# Side-chain swaps in a minibinder against a Brevibacillus Rieske protein

The target is a Rieske domain-containing protein from Brevibacillus.

Target sequence: MEGQFRMEHLVCERSRLVERKPVFVNVEGMDVGVVLIKDQVHAVENSCPHAEGPVCLGDVSNRVRMKLDENKLNRGEYASPDEVNIVCPWHGLEFDIASGVCTADSRFKLHKLAAIERDGKIYISL

Starting minibinder: QSLLQRYFDYFQQMFENGGNLSEKVKKHPSQRRIMEEVIKRNGADPDLSEEDRKTLEKLRKILEQ

Co-folded model of the target and the binder:
């Protein structure tokens, strides 16, 4: 009758991670993509909320935003240095990796998991 | 690396322990659905590279068994 504490699952050594190149693991039956972005490890269920496509196989890129002047006229584009998207390869929905939220439709959100780096290894807490 | 090759590497990673990928994919509905969609999308693409055409043929064979 002991209570169960939340478990950390060892998934891979940090040395397997290459910037913006995901590694895929199965954690308790869940397909998880693990990706290193600007020295932070992100873990995401590899299932797009739109149609269950393998979102983590998509491109990882900085978000492109429009420059607007004070009159709301388009003055070009810039790549945001702090906003990184992952783009589902099935229908092109773009998700902010930090929040998991689809940039075009906030009803869609990735299932993000807690990723922990300790002693050169990556763990996931479910 | 093309998107199709990324799919193939993903399937190999997920099912690496078996030379019988066909049976494993068939017993995993979400992975089977993904593979079927990949084959459908790429089968309609007239501009596939030779490498991607070979990869597509490998995926078809996995599902045909």
């Amino acid at each position: 009758m002991e209570g169960q504490f939340r478990m950390e699952h060892l998934v891979c050594e940090r040395s397997r991670l290459v910037e913006r190149k995901p590694v895929f693991v199965n954690v308790e039956g869940m397909d998880v993509g693990v990706v290193l972005i600007k020295d932070q490890v992100h873990a995401v269920e590899n299932s797009c909320p739109h149609a269950e496509g393998p979102v983590c196989l998509g491109d990882v890129s900085n978000r492109v935003r429009m420059k607007l002047d004070e009159n709301k006229l388009n003055r070009g584009e810039y790549a945001s240095p702090d906003e990184v998207n992952i783009v589902c390869p099935w229908h092109g929905l773009e998700f902010d990796i930090a929040s998991g939220v689809c940039t075009a439709d906030s009803r869609f959100k990735l299932h993000k998991l807690a990723a922990i780096e300790r002693d050169g290894k990556i763990y996931i807490s479910l | 690396q093309s998107l199709l090759q990324r799919y193939f590497d993903y399937f190999q990673q997920m099912f690496e322990n078996g030379g019988n990928l066909s049976e494993k994919v068939k017993k995993h509905p979400s992975q089977r659905r993904i593979m079927e969609e990949v084959i459908k999308r790429n089968g309609a693409d007239p501009d596939l590279s030779e490498e991607d055409r070979k990869t597509l043929e490998k995926l078809r064979k996995i599902l045909e068994q």

None of these binders has been made or assayed; every structure and binding effect is a computed prediction.

## p.Ile34Tyr

The first mutant puts tyrosine in place of binder Ile34, which rests against target Pro54 and Trp90 from helix 3. The swap is predicted to strengthen binding greatly, and the mutant becomes the reference, the design on which further swaps are made and judged.

Tyr34 keeps both contacts, adds target Gly53 and hydrogen-bonds to the target backbone at Asn46 and Glu52. Its ring probably preserves nonpolar packing while carrying a hydroxyl to backbone groups that isoleucine cannot engage.

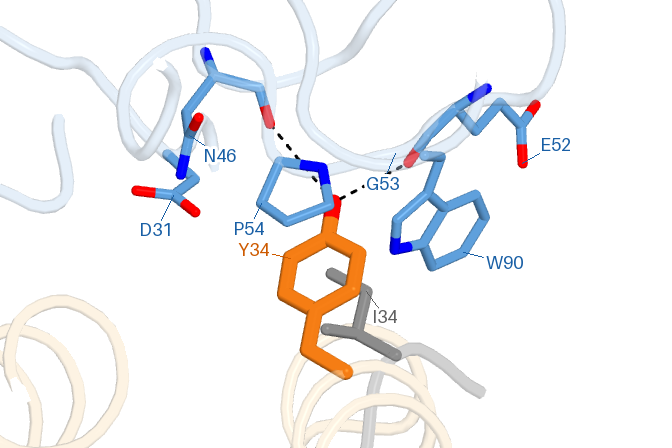
The p.Ile34Tyr swap, with the old side chain gray, the new one orange and target residues, including Asn46, Glu52, Pro54 and Trp90, blue. Each close-up shows one of several predicted models, with close polar atoms joined by dashes; only those that persist from model to model count as bonds in the text.

## p.Arg6Asp, p.Gln13Met and p.Gln31Phe

In binder helix 1, Arg6 forms a salt bridge with target Asp59 and hydrogen-bonds to the target backbone at Leu57 and Gly58, while Gln13 bonds to it at Phe24. Gln31, in helix 3, hydrogen-bonds to target Asp31. With all three replaced, predicted binding is far weaker, and the reference stands.

No reliable complex emerges. Aspartate may be repelled by target Asp59, but the swaps cannot be judged separately.

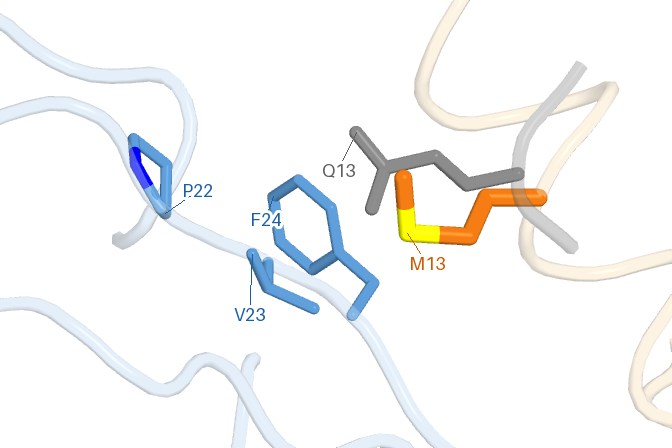
The p.Gln13Met swap beside target Pro22, Val23 and Phe24.

## p.Gln5Glu and p.Ser30Ile

Neither binder Gln5, in helix 1, nor Ser30, in helix 3, touches the target consistently. This mutant is predicted to bind more tightly, and both swaps are carried forward.

The new residues also lack lasting contacts, so the interface offers no explanation. An effect on the binder's own helices is possible.

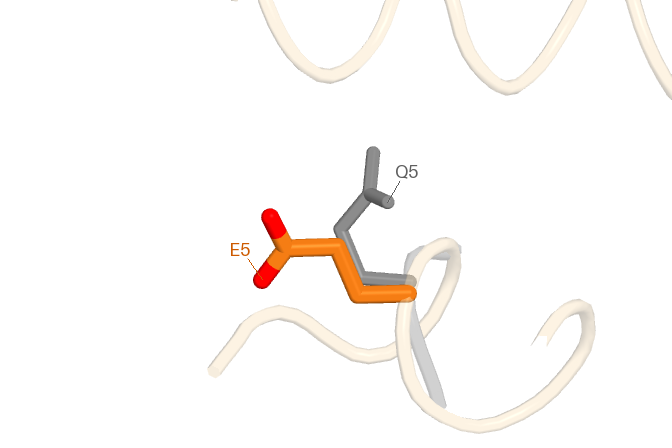
The p.Gln5Glu swap, with no target residue near enough to draw.

## p.Gln13Arg and p.Arg41Tyr

Binder Gln13 hydrogen-bonds to the backbone of target Phe24. Arg41, in helix 3, lies against target Trp90 and bonds to the target backbone there and at Pro89. Together the swaps are predicted to impair binding severely, and neither is kept.

The mutant cannot be placed with confidence. Lost backbone hydrogen bonds at either site could be responsible.

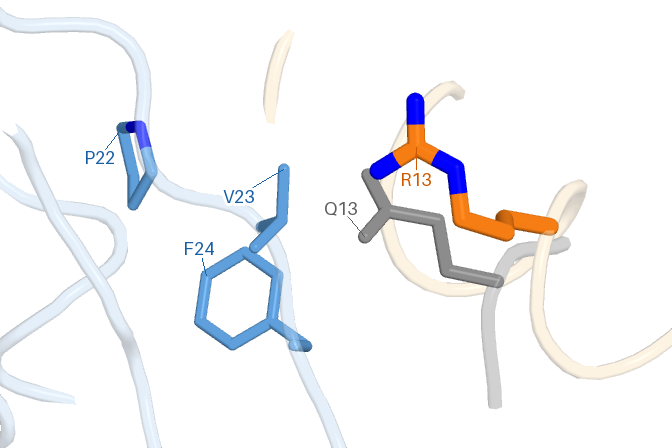
The p.Gln13Arg swap near target Pro22, Val23 and Phe24.

## p.Arg6Trp

Binder Arg6, partner of target Asp59 and the backbone at Leu57 and Gly58, now changes alone. Tryptophan is predicted to weaken binding sharply, so arginine stays.

No dependable binding geometry is found. The bulky, neutral indole cannot form a salt bridge and probably cannot reproduce arginine's spread of hydrogen bonds.

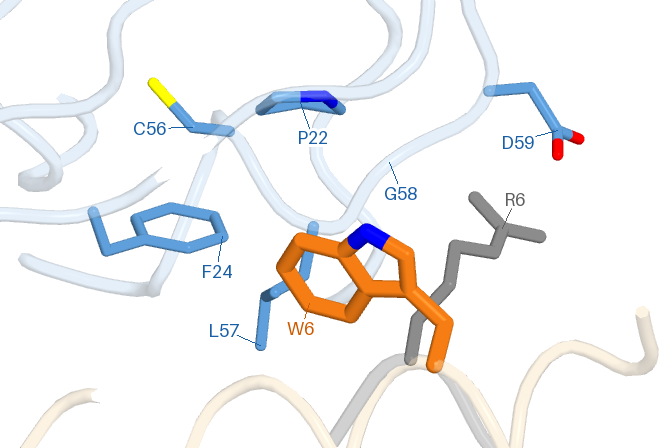
The p.Arg6Trp mutant overlaid on the reference pose, near target Leu57, Gly58 and Asp59.

## p.Ile30Ser and p.Tyr34Ile

Two binder positions revert to their starting residues. Ile30 has no regular partner, whereas Tyr34 covers target Gly53, Pro54 and Trp90 and bonds to the backbone at Asn46 and Glu52. The mutant underperforms the reference by a wide margin in silico and is set aside.

Ile34 retains only target Pro54 and Ser30 makes no steady contact, although binder Gln13 gains packing against target Phe24. Given the first mutant, losing tyrosine is the likelier cause.

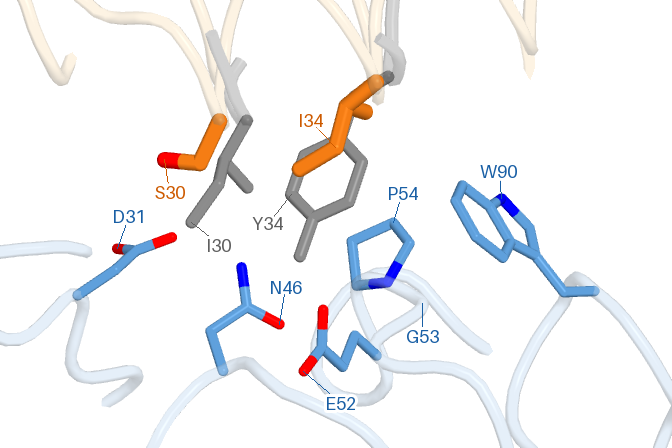
The p.Tyr34Ile and p.Ile30Ser swaps, with target Asn46, Glu52, Pro54 and Trp90.

## p.Gln13His and p.Met14Leu

These swaps alter neighbors in binder helix 1: Gln13, bonded to the backbone of target Phe24, and Met14, nestled against target Phe24 and Val25. Predicted binding is much weaker, leaving the reference in place.

His13 only grazes target Phe24, and Leu14 scarcely reaches target Asp31. A ring and a branched chain may fit this surface less well than the flexible originals, though their shares of the loss are unknown.

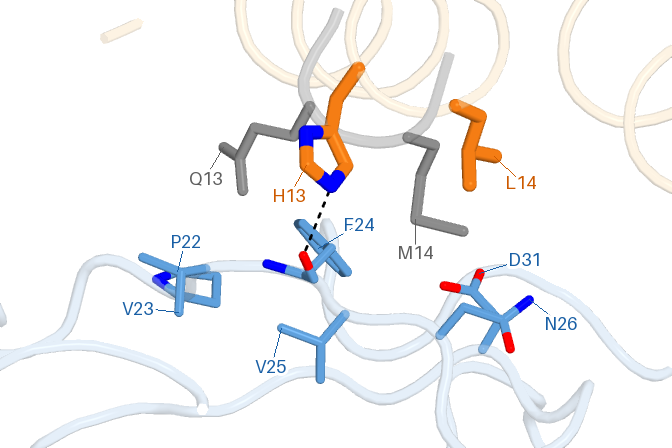
The p.Met14Leu and p.Gln13His swaps beside target Phe24, Val25 and Asp31.

## p.Leu3Val

Binder Leu3, early in helix 1, contacts target Leu57 and Pro89. Shortening it to valine leaves predicted binding essentially unchanged, and the reference keeps leucine.

Val3 merely brushes target Leu57. Binder Tyr7 picks up target Pro89, perhaps compensating, while binder Arg6 loses its bond to target Gly58.

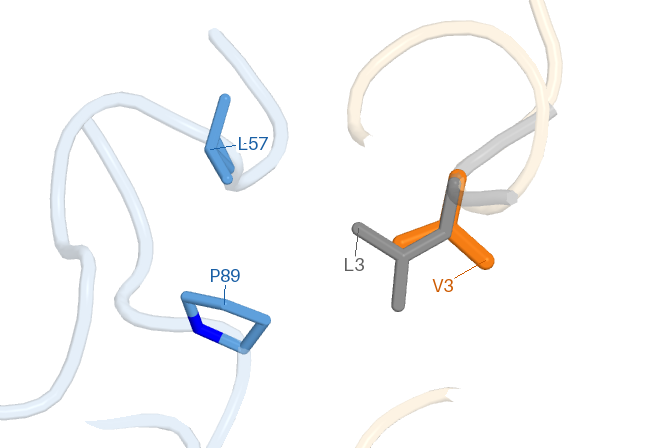
The p.Leu3Val swap next to target Leu57 and Pro89.

## p.Tyr34Arg, p.Ile39Val and p.Lys61Glu

Binder Tyr34 engages target Asn46, Glu52, Gly53, Pro54 and Trp90. Ile39 in helix 3 and Lys61 in helix 4 have no persistent target contacts. The combination is predicted to bind far more weakly and is dropped.

Arg34 keeps both backbone hydrogen bonds and adds a salt bridge to target Asp31, while Val39 and Glu61 remain unengaged. Binder Arg6 releases target Gly58, and binder Gln13 replaces Met14 in packing against target Phe24. The contacts hardly explain so large a loss; partly burying arginine's charge may be costly.

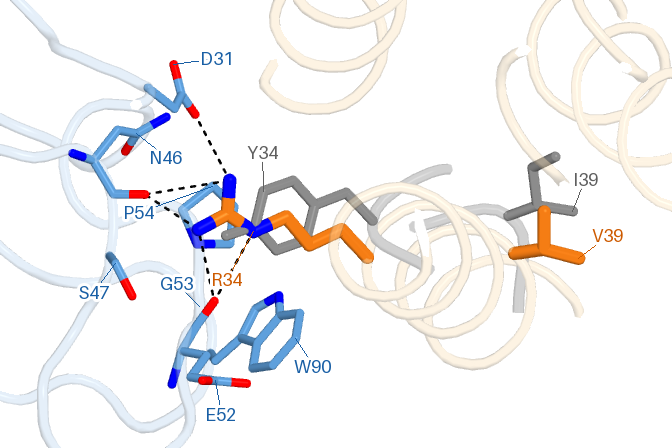
The p.Tyr34Arg and p.Ile39Val swaps, with target Asp31, Asn46, Glu52 and Trp90.

## p.Gln31Ile, p.Ile39Val and p.Lys61Glu

The same swaps at binder positions 39 and 61 now accompany one at Gln31, which lightly touches target Asp31. This mutant outperforms the reference in silico and replaces it, carrying all three swaps forward.

Ile31 settles against target Trp90, and the binder shifts. Binder Gln13 gains packing with target Phe24, and binder Met14 with target Asn26 and Asp31. Binder Tyr34 gives up its backbone bonds and its contact with target Gly53. Nonpolar contact between isoleucine and the indole is a plausible source of the gain, but Val39 and Glu61 may contribute despite still lacking steady contacts.

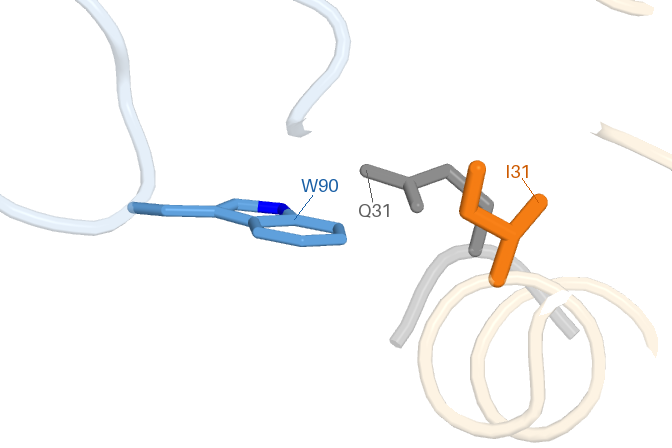
The p.Gln31Ile swap beside target Trp90, with the old binder overlaid on the new pose.

## p.Tyr10Glu, p.Leu21Glu and p.Lys24Leu

Binder Tyr10, in helix 1, sits against target Phe24, Asp31 and Leu57 and hydrogen-bonds to Asp31. Binder Leu21, in a loop, and Lys24, in helix 2, only skim target Asn26 and Glu52, respectively. The swaps are predicted to weaken binding greatly and are discarded.

The mutant's placement is uncertain. Glu10 is the main suspect, since it removes a ring and would bring negative charge near target Asp31, but its effect is not isolated.

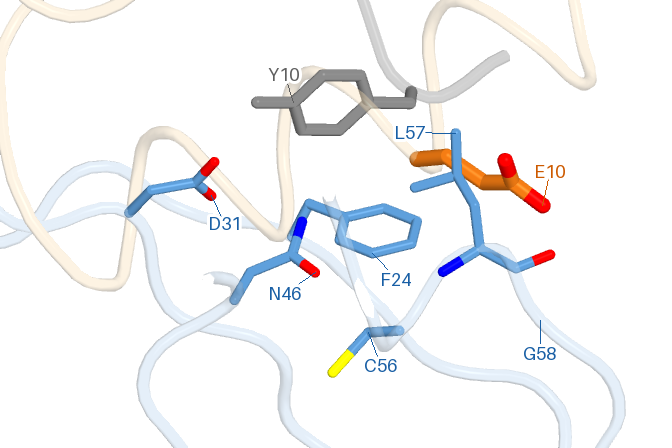
The p.Tyr10Glu swap overlaid on the reference pose, near target Phe24, Asp31 and Leu57.

## p.Ile31Gln and p.Tyr34Ile

Binder Ile31 leans on target Trp90, which binder Tyr34 now only just reaches. Restoring both starting residues is predicted to impair binding heavily, so the reference holds.

Gln31 grazes target Asp31, and Ile34 meets target Pro54. The binder moves, gaining a salt bridge from its Arg33 to target Glu52 but losing links from its Glu16 and Asn20 to target Arg16 and Asn26. Each swap undoes part or all of an earlier favorable step, so both may matter.

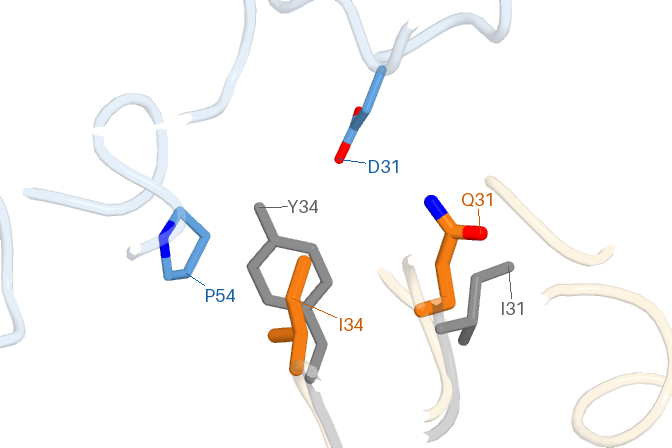
The p.Tyr34Ile and p.Ile31Gln swaps near target Asp31 and Pro54, with the old binder overlaid on the new pose.

## p.Asp47Asn

This swap neutralizes binder Asp47, a loop residue with no stable target contact. Predicted binding is weaker, and aspartate is retained.

Asn47 has no steady partner either, yet the pose changes. Binder Arg33 gains target Glu52 and Trp90, while binder Met14 leaves target Phe24 and Val25. The effect is presumably indirect, perhaps through the loop's conformation.

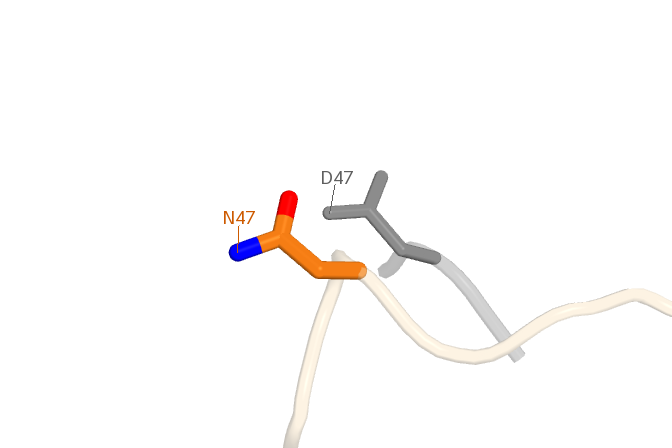
The p.Asp47Asn swap, with the old binder overlaid on the new pose and no target residue close enough to show.

## p.Tyr34Arg

Arginine alone now replaces binder Tyr34, which has only glancing contact with target Trp90. The mutant is predicted to bind much more weakly, and tyrosine remains.

Arg34 pairs with target Asp31, bonds to the backbone at Asn46 and Glu52, and lies against Pro54 and Trp90. However, the binder shifts and its Met14 loses target Phe24, Val25 and Asn26. The new polar contacts may not repay that lost packing and the cost of stripping water from arginine.

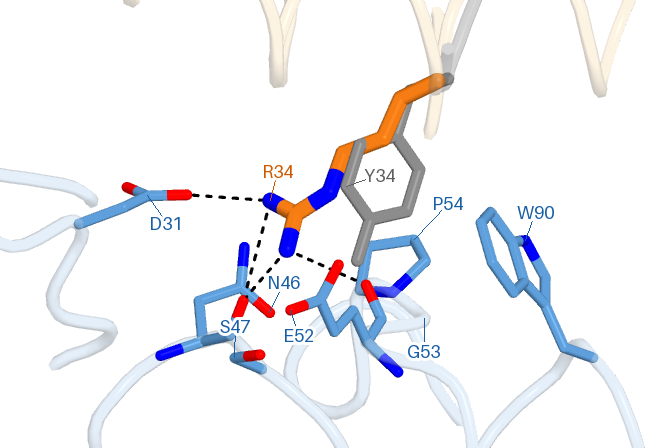
The p.Tyr34Arg swap among target Asp31, Asn46, Glu52, Pro54 and Trp90, with the old binder overlaid on the new pose.

## p.Tyr7Phe and p.Tyr10Gln

In helix 1, binder Tyr7 rests on target Pro54 and Leu57 and hydrogen-bonds to Trp90. Binder Tyr10 engages target Phe24, Asp31 and Leu57. The double mutant underperforms badly in silico and is not adopted.

It yields no trustworthy pose. Position 7 loses a hydroxyl and position 10 a ring, and either could account for the result.

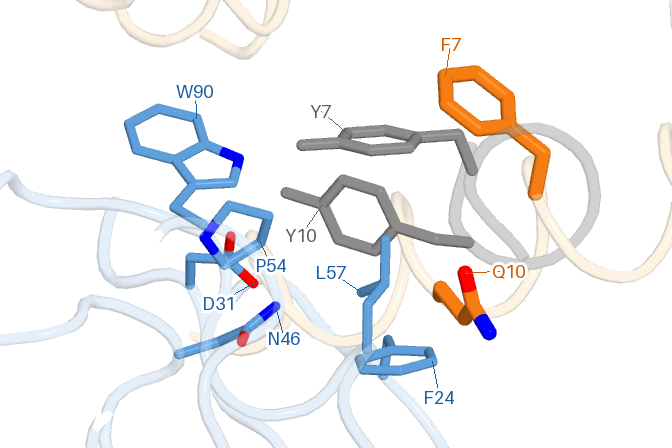
The p.Tyr10Gln and p.Tyr7Phe swaps overlaid on the reference pose, with target Phe24, Asp31, Leu57 and Trp90.

## p.Tyr34His and p.Glu64Ser

Binder Tyr34 brushes target Trp90, and binder Glu64, in helix 4, has no consistent target partner. With both replaced, predicted binding is far weaker, and the reference is unchanged.

His34 contacts target Pro54 and Trp90, but the pose shifts. Binder Tyr7 loses its hydrogen bond to target Trp90, and binder Met14 and Glu16 lose target Phe24 and Arg16, respectively. The smaller ring may seat the binder differently, though a role for Ser64 cannot be excluded.

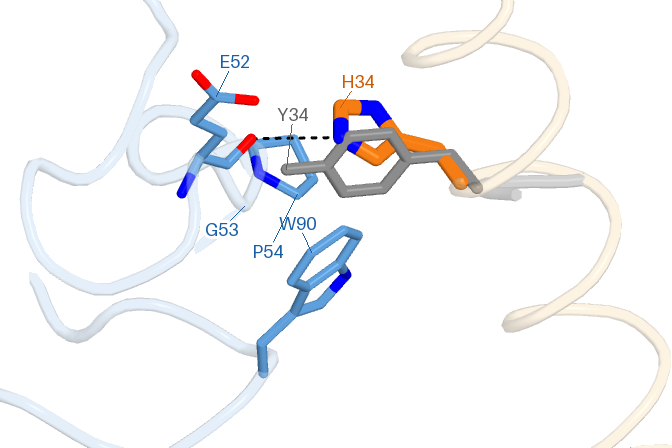
The p.Tyr34His swap near target Glu52, Gly53, Pro54 and Trp90, with the old binder overlaid on the new pose.

## The resulting design

The best design carries p.Gln5Glu, p.Ser30Ile, p.Gln31Ile, p.Ile34Tyr, p.Ile39Val and p.Lys61Glu. It is predicted to bind far more tightly than the start, with a confidently modelled interface.

Final minibinder: QSLLERYFDYFQQMFENGGNLSEKVKKHPIIRRYMEEVVKRNGADPDLSEEDRKTLEKLREILEQ

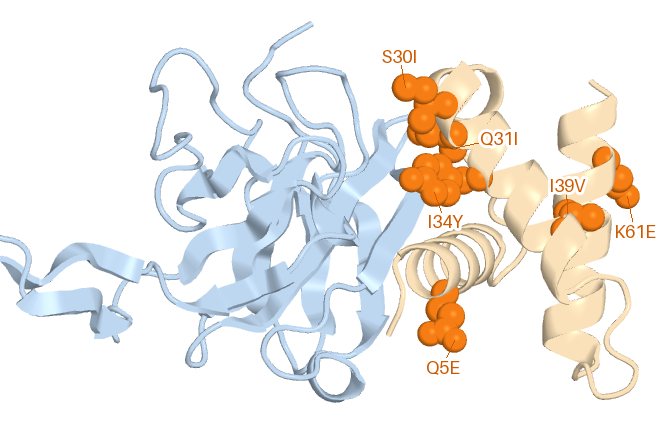
The final complex, with the target pale blue, the binder pale orange and side chains that differ from the start as orange spheres.

## What the predictions favor

Binder helix 1 carries most of the modelled interface. The predictions favor arginine at position 6 for target Asp59 and the nearby backbone, and tyrosines at 7 and 10, which flank target Leu57 and hydrogen-bond to target Trp90 and Asp31. Flexible Gln13 and Met14 suit the target strand around Phe24. Of these positions, only 6 is varied alone. Position 3 tolerates the smaller valine.

In the binder's loops, Glu16 pairs with target Arg16, Asn20 makes a backbone hydrogen bond with target Asn26, and His28 touches target Trp90. In helix 3, the predictions favor nonpolar Ile30 and Ile31, which end up against that same tryptophan, and tyrosine at 34, although its sparse final contacts do not explain the preference.

The predictions argue against isoleucine, arginine and probably histidine at binder position 34, tryptophan at 6 and asparagine at 47. Acidic side chains facing target Asp31 or Asp59 also look unfavorable. Extra contacts from helix 3 are no guarantee of stronger predicted binding, especially when they come with a loss of packing along helix 1.